# Side-chain swaps in a minibinder against TsaE

The target is the tRNA threonylcarbamoyladenosine biosynthesis protein TsaE from Mycoplasmatota.

Target sequence: MILNKEFKTSSLEELNIVADYVLENLTKSKVILLNGELGAGKTALIKKIAFKLGIKETITSPTFGYMKQYNGLIHMDAYNLSGSIEEFEDYKEDNDILAIEWSNNVDIFYNNYVYIEALIDIYENHIFKVKVVK

Starting binder sequence: SEEEEAAQQAPNEIEKHATQVALQRTDQQLQLDPGNAGLLVEQKQLIKQLVATMRRKRAIDRRERARQQ

A model of the two together, with the target as the first chain:
Amino acid sequence: MILNKEFKTSSLEELNIVADYVLENLTKSKVILLNGELGAGKTALIKKIAFKLGIKETITSPTFGYMKQYNGLIHMDAYNLSGSIEEFEDYKEDNDILAIEWSNNVDIFYNNYVYIEALIDIYENHIFKVKVVK
Amino acid sequence: SEEEEAAQQAPNEIEKHATQVALQRTDQQLQLDPGNAGLLVEQKQLIKQLVATMRRKRAIDRRERARQQ
Repeated sequence: MILNKEFKTSSLEELNIVADYVLENLTKSKVILLNGELGAGKTALIKKIAFKLGIKETITSPTFGYMKQYNGLIHMDAYNLSGSIEEFEDYKEDNDILAIEWSNNVDIFYNNYVYIEALIDIYENHIFKVKVVK
Repeated sequence: SEEEEAAQQAPNEIEKHATQVALQRTDQQLQLDPGNAGLLVEQKQLIKQLVATMRRKRAIDRRERARQQ
């Protein structure tokens, strides 16, 4: 089953609506795939998701570590990766939400997930196209 | 024991940091030469090392929590 929904946001407060929708529609894998141009809002959305999960630590881009683990959340950045990510997938446990930025750079073999494309329109609004694959 | 766990965490954190520095260097080289097979193999090997350090840290942390409960 596939659900599609588009959100247009003009403020950080409106990201809460997107984060709520993503968390309400998490699939069995608890995998969130995020793609979109630099500055389109991928990390900002992950920060809202982390806040809603009760994570108190400051959320920063994983950068050189590729992956940072928080309580209940694994945040990956695949910008500099290609091919298989089996090592990171094998690290994930059932209670972890796995959020992967730049996931189109790598081979993803999950058959259920939330896929998000983040865009900026010509009026500088942030658009989040959310696809839920159950 | 707590002393054994503390002794394991310090070398593991040193290995993790050294691996992250090596990955930063390898990634910079890949930005200049993205199809370099040797650099891609090195990146994969360093990623395996990095994940191993994270698994060890998680295991140590779990033993510590179990002892405190």

All structures and outcomes here come from computation, not from experiment.

(1) The double swap L23Y/V51A is predicted to be severely damaging, and the starting design remains the incumbent, the best so far. In that design, Leu23 on the binder's first helix lies against target Tyr66, while Val51 on its second helix meets target Glu87, Phe88 and Tyr91. The mutant cannot be placed reliably on the target. Tyrosine may crowd the first site and alanine may underfill the second, but their effects cannot be separated.

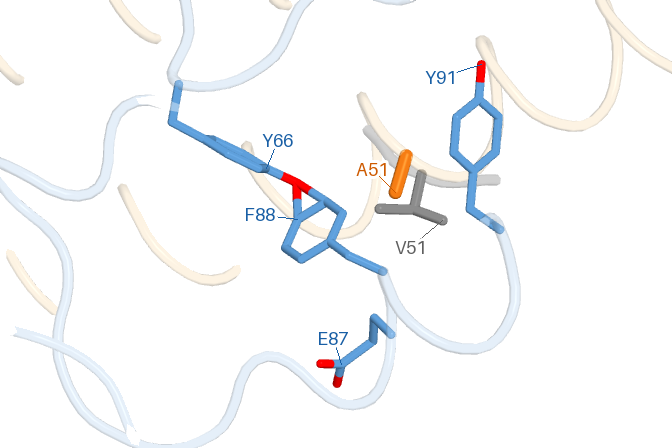
V51A near target Glu87, Phe88 and Tyr91, with the old side chain in gray, the new one in orange and target residues in blue. These views use one predicted model apiece and draw its polar contacts as dashes; the text counts only contacts that most of the models share.

(2) L23F/R58M comes out far behind in the prediction, with no dependable bound structure. The incumbent's Arg58, on the second helix, hydrogen-bonds to target Gln69 and Tyr91 and forms salt bridges with Glu93 and Asp96. Methionine retains a long chain but lacks the charged group behind these bonds. That loss is a plausible cause, although the larger ring at binder position 23 may contribute.

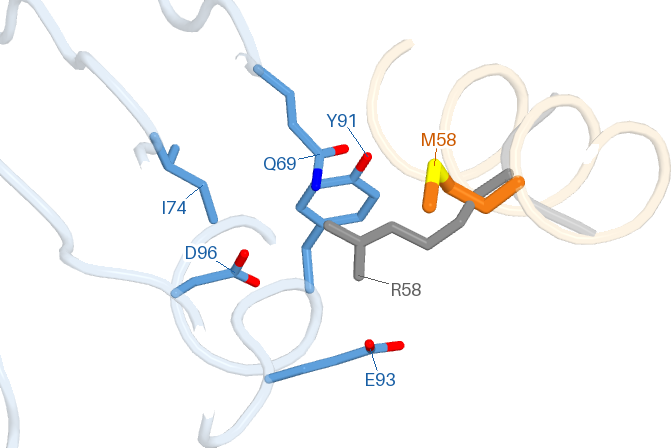
R58M laid onto the incumbent's pose, with target Gln69, Tyr91, Glu93 and Asp96.

(3) With R55L/R62L, the design is less likely to bind, by the model. Binder Arg55 originally rests against target Asp90 and Tyr91, and binder Arg62 pairs with target Glu93. The mutant's contacts are uncertain, but two leucines remove positive charge from a stretch of helix that faces acidic residues, which probably makes a poorer match.

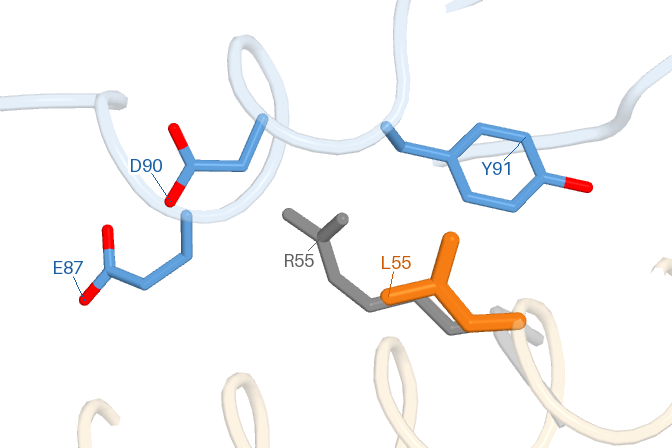
R55L beside target Glu87, Asp90 and Tyr91.

(4) The mutant Q20F/R55H falls behind the incumbent in the prediction and has no well-defined position on the target. Binder Gln20, on the first helix, only grazes target Phe64 and Gly65, and nothing shows that a phenylalanine would pack there. Histidine at binder position 55 is shorter than arginine and mostly neutral, so it may suit target Asp90 less well. Either swap could be responsible.

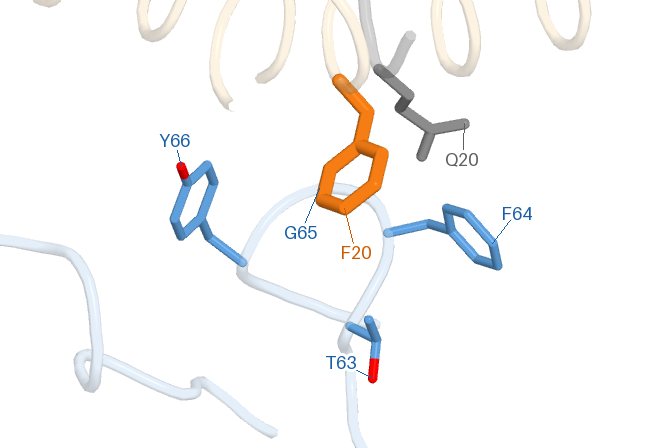
Q20F beside target Phe64, Gly65 and Tyr66.

(5) R58E alone is predicted to be highly damaging. It puts a negative charge where binder Arg58 paired with the carboxylates of target Glu93 and Asp96, and no trustworthy complex emerges. Lost hydrogen bonds and charge repulsion are the likely reasons. As a single swap, it ties the decline directly to position 58.

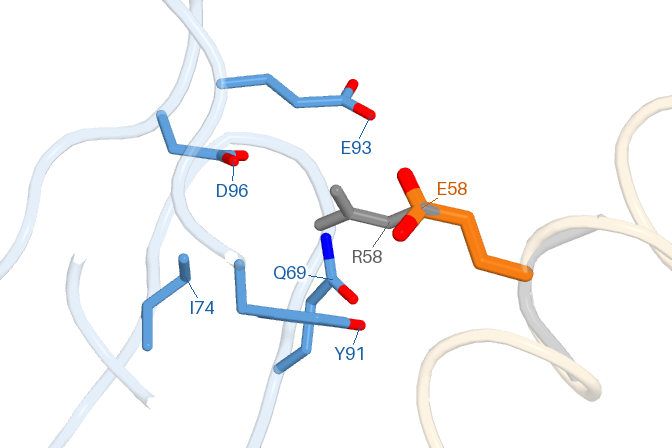
R58E superimposed on the incumbent's pose, with target Gln69, Tyr91, Glu93 and Asp96.

(6) L23F/M54F makes the design less likely to bind, by the model. The incumbent's Met54, on the second helix, fits against target Met67 and Tyr91, while its Leu23 touches target Tyr66. Rigid rings may fit these sites less readily than aliphatic chains do, but the mutant's placement is too uncertain to show a clash at either.

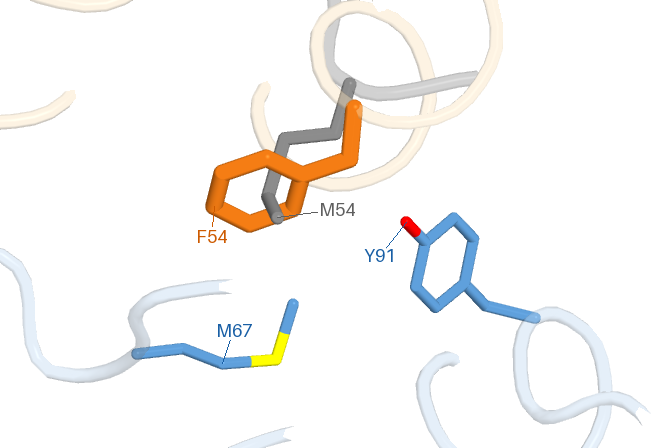
M54F with target Met67 and Tyr91.

(7) I47M is predicted to be advantageous, and this mutant becomes the incumbent. On the binder's second helix, Ile47 touched target Tyr66 and Phe88, whereas Met47 lies against Ile85, Glu87 and Phe88. The longer, unbranched chain appears to follow this surface better. The first helix also gains hydrogen bonds, from binder Gln20 to the backbone of target Gly65 and from the backbones of binder Leu23 and Gln24 to target Tyr66. Binder Val51 loses touch with target Glu87.

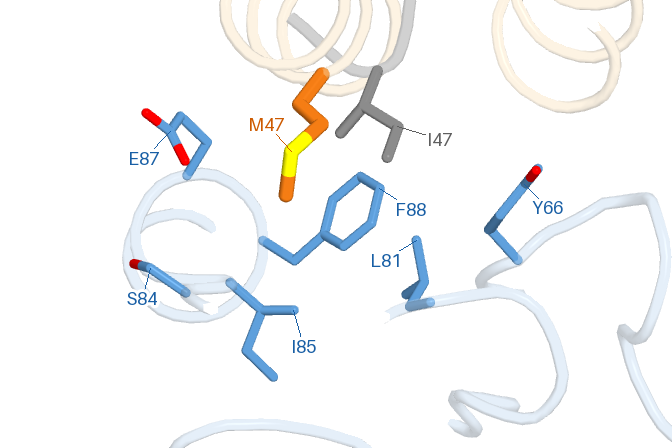
I47M among target Tyr66, Ile85, Glu87 and Phe88.

(8) R58M, made on the Met47 incumbent, comes out far behind in the prediction and yields no reliable complex. Methionine cannot reproduce the arginine's salt bridges to target Glu93 and Asp96, or its hydrogen bonds to Gln69 and the Tyr91 backbone. With no accompanying swap this time, the result suggests that a long nonpolar chain is not enough at binder position 58.

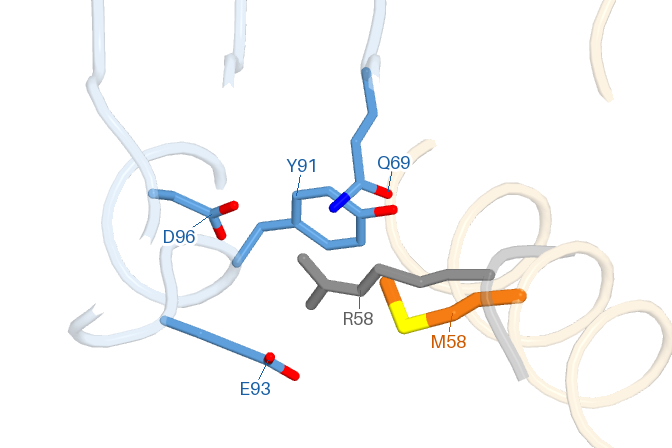
R58M facing target Gln69, Tyr91, Glu93 and Asp96.

(9) By the model, L23W/V51N is much less likely to bind, and its contacts cannot be assigned with confidence. Binder Val51 sits against the rings of target Phe88 and Tyr91, where a polar asparagine could shed water without finding hydrogen-bond partners. Tryptophan may also be too bulky for the place binder Leu23 occupies beside target Tyr66.

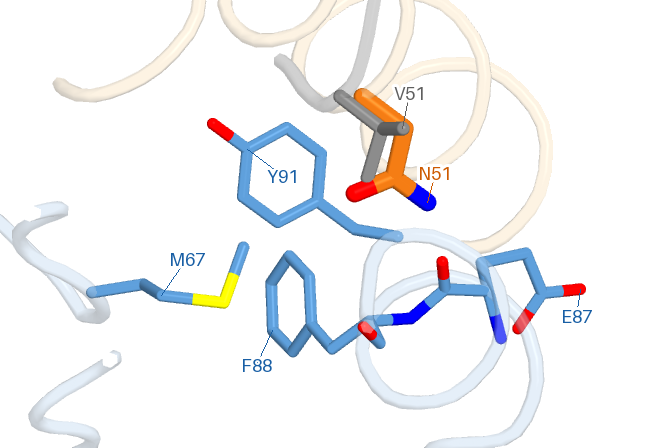
V51N laid onto the incumbent's pose, with target Met67, Phe88 and Tyr91.

(10) The pair D27N/R58V is predicted to be strongly damaging, leaving the bound arrangement unresolved. Binder Asp27, on the first helix, hydrogen-bonds to target Tyr66, which asparagine could in principle still do. Valine, however, has neither the reach nor the charge of binder Arg58. The earlier single swaps make position 58 the likelier cause, though D27N is not tested alone.

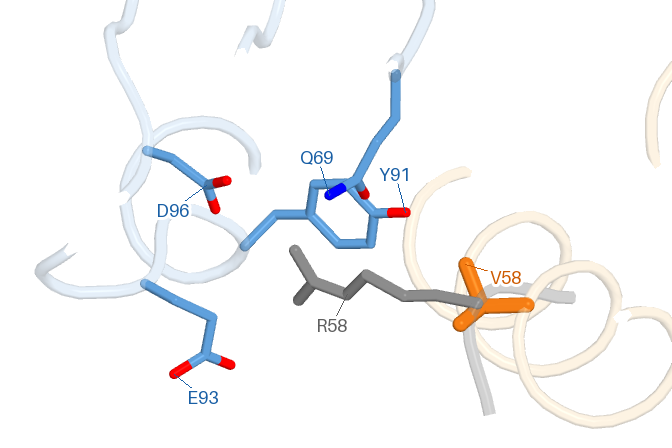
R58V near target Gln69, Tyr91, Glu93 and Asp96.

(11) Q24Y/D27E comes out ahead in the prediction, and both swaps join Met47 in the incumbent. Binder Tyr24 keeps the contact with target Phe64 and the bond from its own backbone to Tyr66, and also reaches Asn80. Binder Glu27 gives up target Tyr66 to lie against Leu81 and hydrogen-bond to the side chain and backbone of Ser82. Binder Gln43 bonds to that backbone too, while binder Leu23 loses its backbone bond to target Tyr66. Fuller engagement of the target's Asn80 to Ser82 loop probably explains the gain, which belongs to the pair.

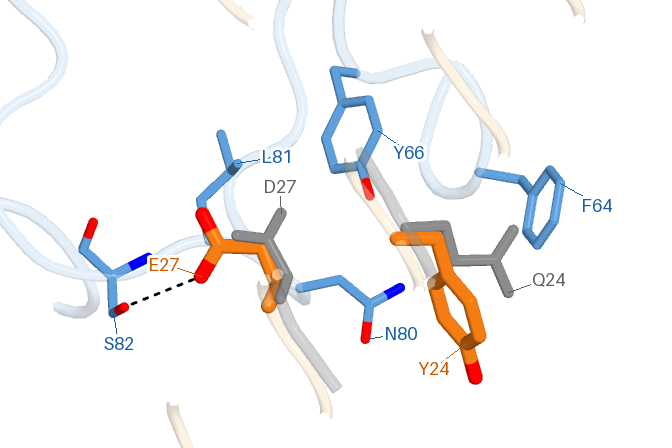
Q24Y and D27E with target Phe64, Tyr66, Asn80, Leu81 and Ser82.

(12) V21M is predicted to be tolerated, finishing about level with the incumbent, and is not carried forward. Neither valine nor methionine at this position on the binder's first helix keeps a steady contact with the target, which presumably explains the indifference.

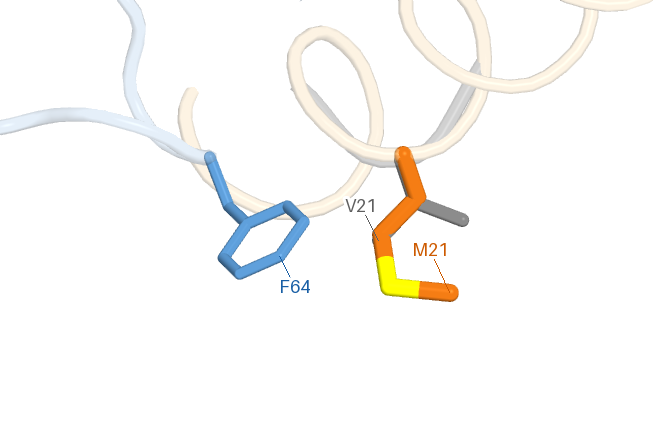
V21M shown with target Phe64.

(13) The swaps Q20V/M54I leave the design less likely to bind, by the model. Binder Val20 touches target Phe64, Gly65 and Tyr66 but cannot make the glutamine's hydrogen bond to the Gly65 backbone. Binder Ile54 still meets target Met67 and Tyr91 but loses Lys68. Binder Arg55 and Arg58 also lose their bonds to the backbones of target Asp90 and Tyr91, respectively. The added nonpolar contact apparently fails to repay these losses.

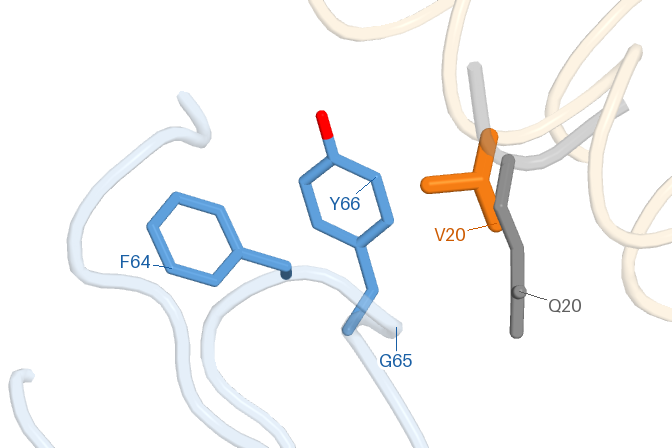
Q20V against target Phe64, Gly65 and Tyr66.

(14) M47V is predicted to be severely damaging. Binder Met47 spans target Glu87 and Phe88 in the incumbent, but valine reaches only Phe88. Binder Lys44 loses both its bond to the backbone of target Ser84 and its contact with Glu87, and binder Arg58 loses its bond to target Gln69. Although binder Val51 regains target Glu87, a short, branched residue at position 47 seems to seat the second helix less well.

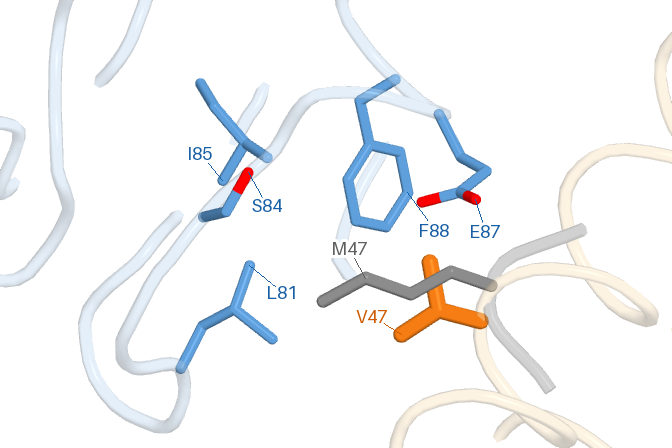
M47V among target Ser84, Ile85, Glu87 and Phe88.

(15) Q31K/R65A is more likely to bind, by the model, and becomes the incumbent. Neither original residue has a steady target contact; binder Lys31 now just brushes target Asn80, and binder Ala65 still has no lasting partner. Binder Glu27 gains contact with target Asn80, while binder Arg58 loses its packing against target Gln69 and its salt bridge to Asp96. These mixed changes do not clearly explain the improvement.

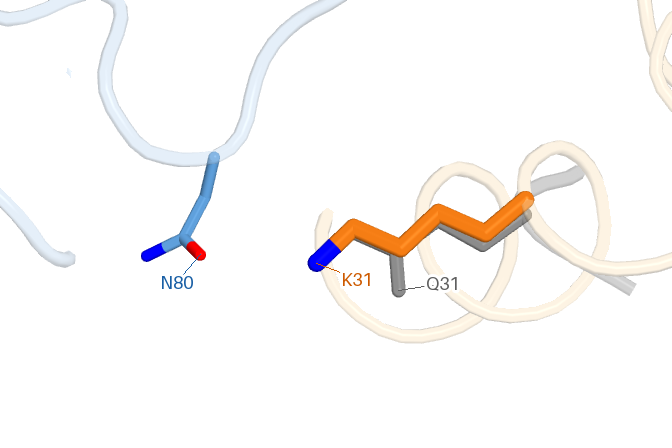
Q31K beside target Asn80.

(16) In the prediction, R55G/R58I trails the incumbent by a wide margin and finds no convincing position on the target. The two binder arginines had flanked target Tyr91 and bonded to the backbones of Asp90 and Tyr91, with Arg58 also pairing with target Glu93. Neither replacement has a side chain capable of those bonds, and glycine may additionally loosen the helix.

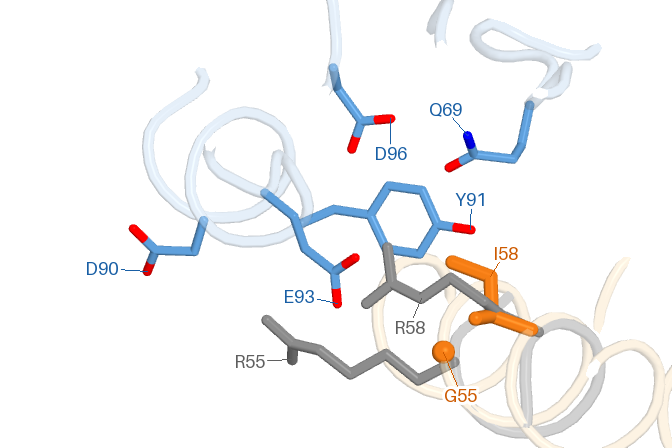
R55G and R58I superimposed on the incumbent's pose, with target Asp90, Tyr91 and Glu93.

(17) E27W/K48N is predicted to be damaging. Binder Trp27 still lies against target Asn80 and Leu81 and bonds to the Asn80 backbone, but the glutamate's hydrogen bonds to target Ser82 disappear. Binder Asn48 keeps the lysine's contact with target Glu87 without its complementary charge. Either loss could outweigh a new contact between binder Leu50 and target Tyr66.

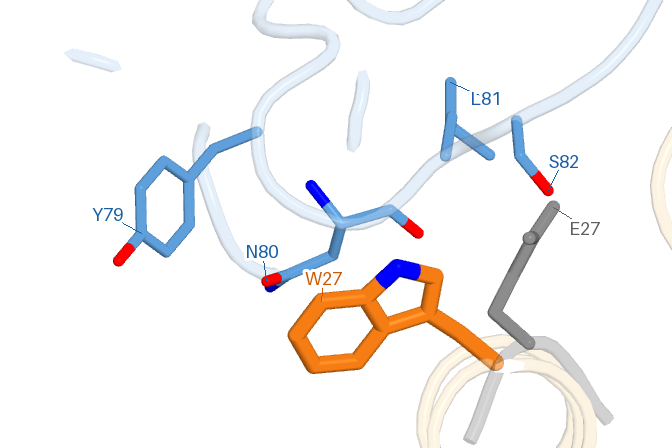
E27W along target Asn80, Leu81 and Ser82.

(18) The mutant L30T/M47S is far less likely to bind, by the model. Binder position 30 only skims target Ser82, whether as leucine or threonine. Binder Ser47 still touches target Glu87 and Phe88 but no longer reaches Ile85, and binder Leu50 picks up target Tyr66. Given the M47V result, an underfilled site at position 47 is the likelier cause, though L30T may contribute.

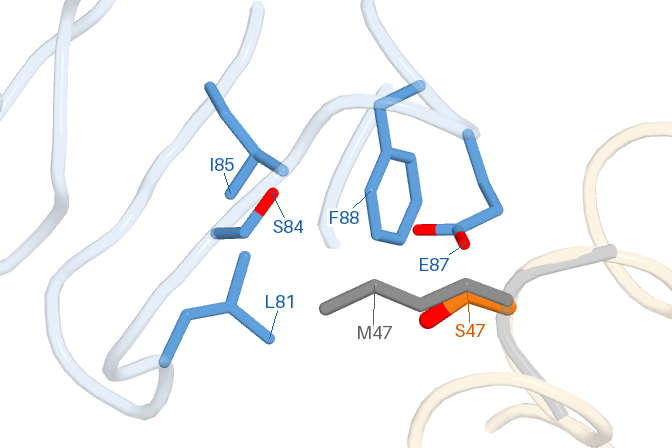
M47S near target Ile85, Glu87 and Phe88.

(19) Q20E/Y24H comes out behind in the prediction, so the incumbent stands. Binder Glu20 stays against target Gly65 but loses the backbone hydrogen bond and the contact with Tyr66, perhaps because a carboxylate lacks the amide's donor group. Binder His24 retains target Phe64 and its own backbone bond to Tyr66 but no longer reaches Asn80. Renewed contact between binder Met54 and target Lys68 apparently does not compensate.

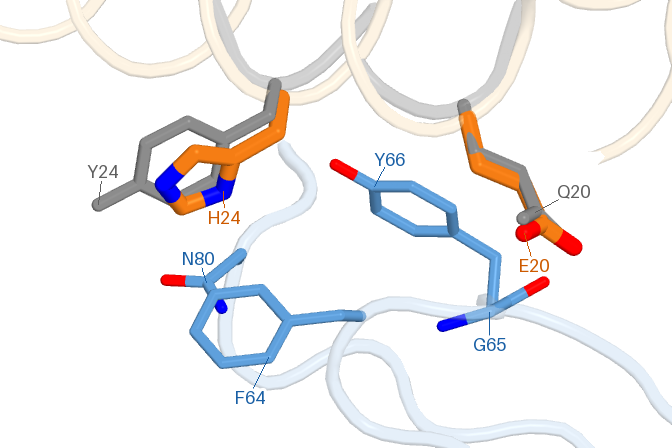
Q20E and Y24H with target Phe64, Gly65, Tyr66 and Asn80.

The best design overall carries Q24Y/D27E/Q31K/I47M/R65A. It comes out far ahead of the start in the prediction, and its interface is modelled with confidence.

Final binder sequence: SEEEEAAQQAPNEIEKHATQVALYRTEQQLKLDPGNAGLLVEQKQLMKQLVATMRRKRAIDRREAARQQ

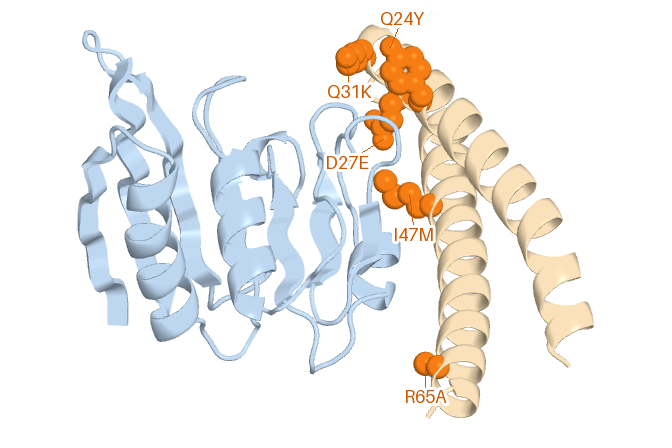
The final complex, with the target in pale blue, the binder in pale orange and the side chains that differ from the start as orange spheres.

Against this target, the predictions favor a second helix with a nonpolar center and positively charged flanks. Single swaps give the firmest evidence at binder positions 47 and 58. Position 47 does best with a long, flexible methionine against target Ile85, Glu87 and Phe88, and position 58 with an arginine that bonds to the backbone of target Tyr91 and pairs with Glu93. Paired swaps give less direct support for keeping binder Val51 and Met54 against the patch formed by target Met67, Phe88 and Tyr91, and binder Lys48, Arg55 and Arg62 near target Glu87, Asp90 and Glu93.

On the first helix, the predictions favor Gln20 for its bond to the backbone of target Gly65, Leu23 against target Tyr66, and Tyr24 together with Glu27 to engage target Phe64 and the Asn80 to Ser82 loop. Binder Lys31 and Ala65 are favored as a pair, for unclear reasons. The main things to avoid are a nonpolar or acidic residue at binder position 58 and a short one at 47. Aromatic rings at 23, and alanine or asparagine at 51, also appear only in mutants predicted to bind less well, though always alongside another swap.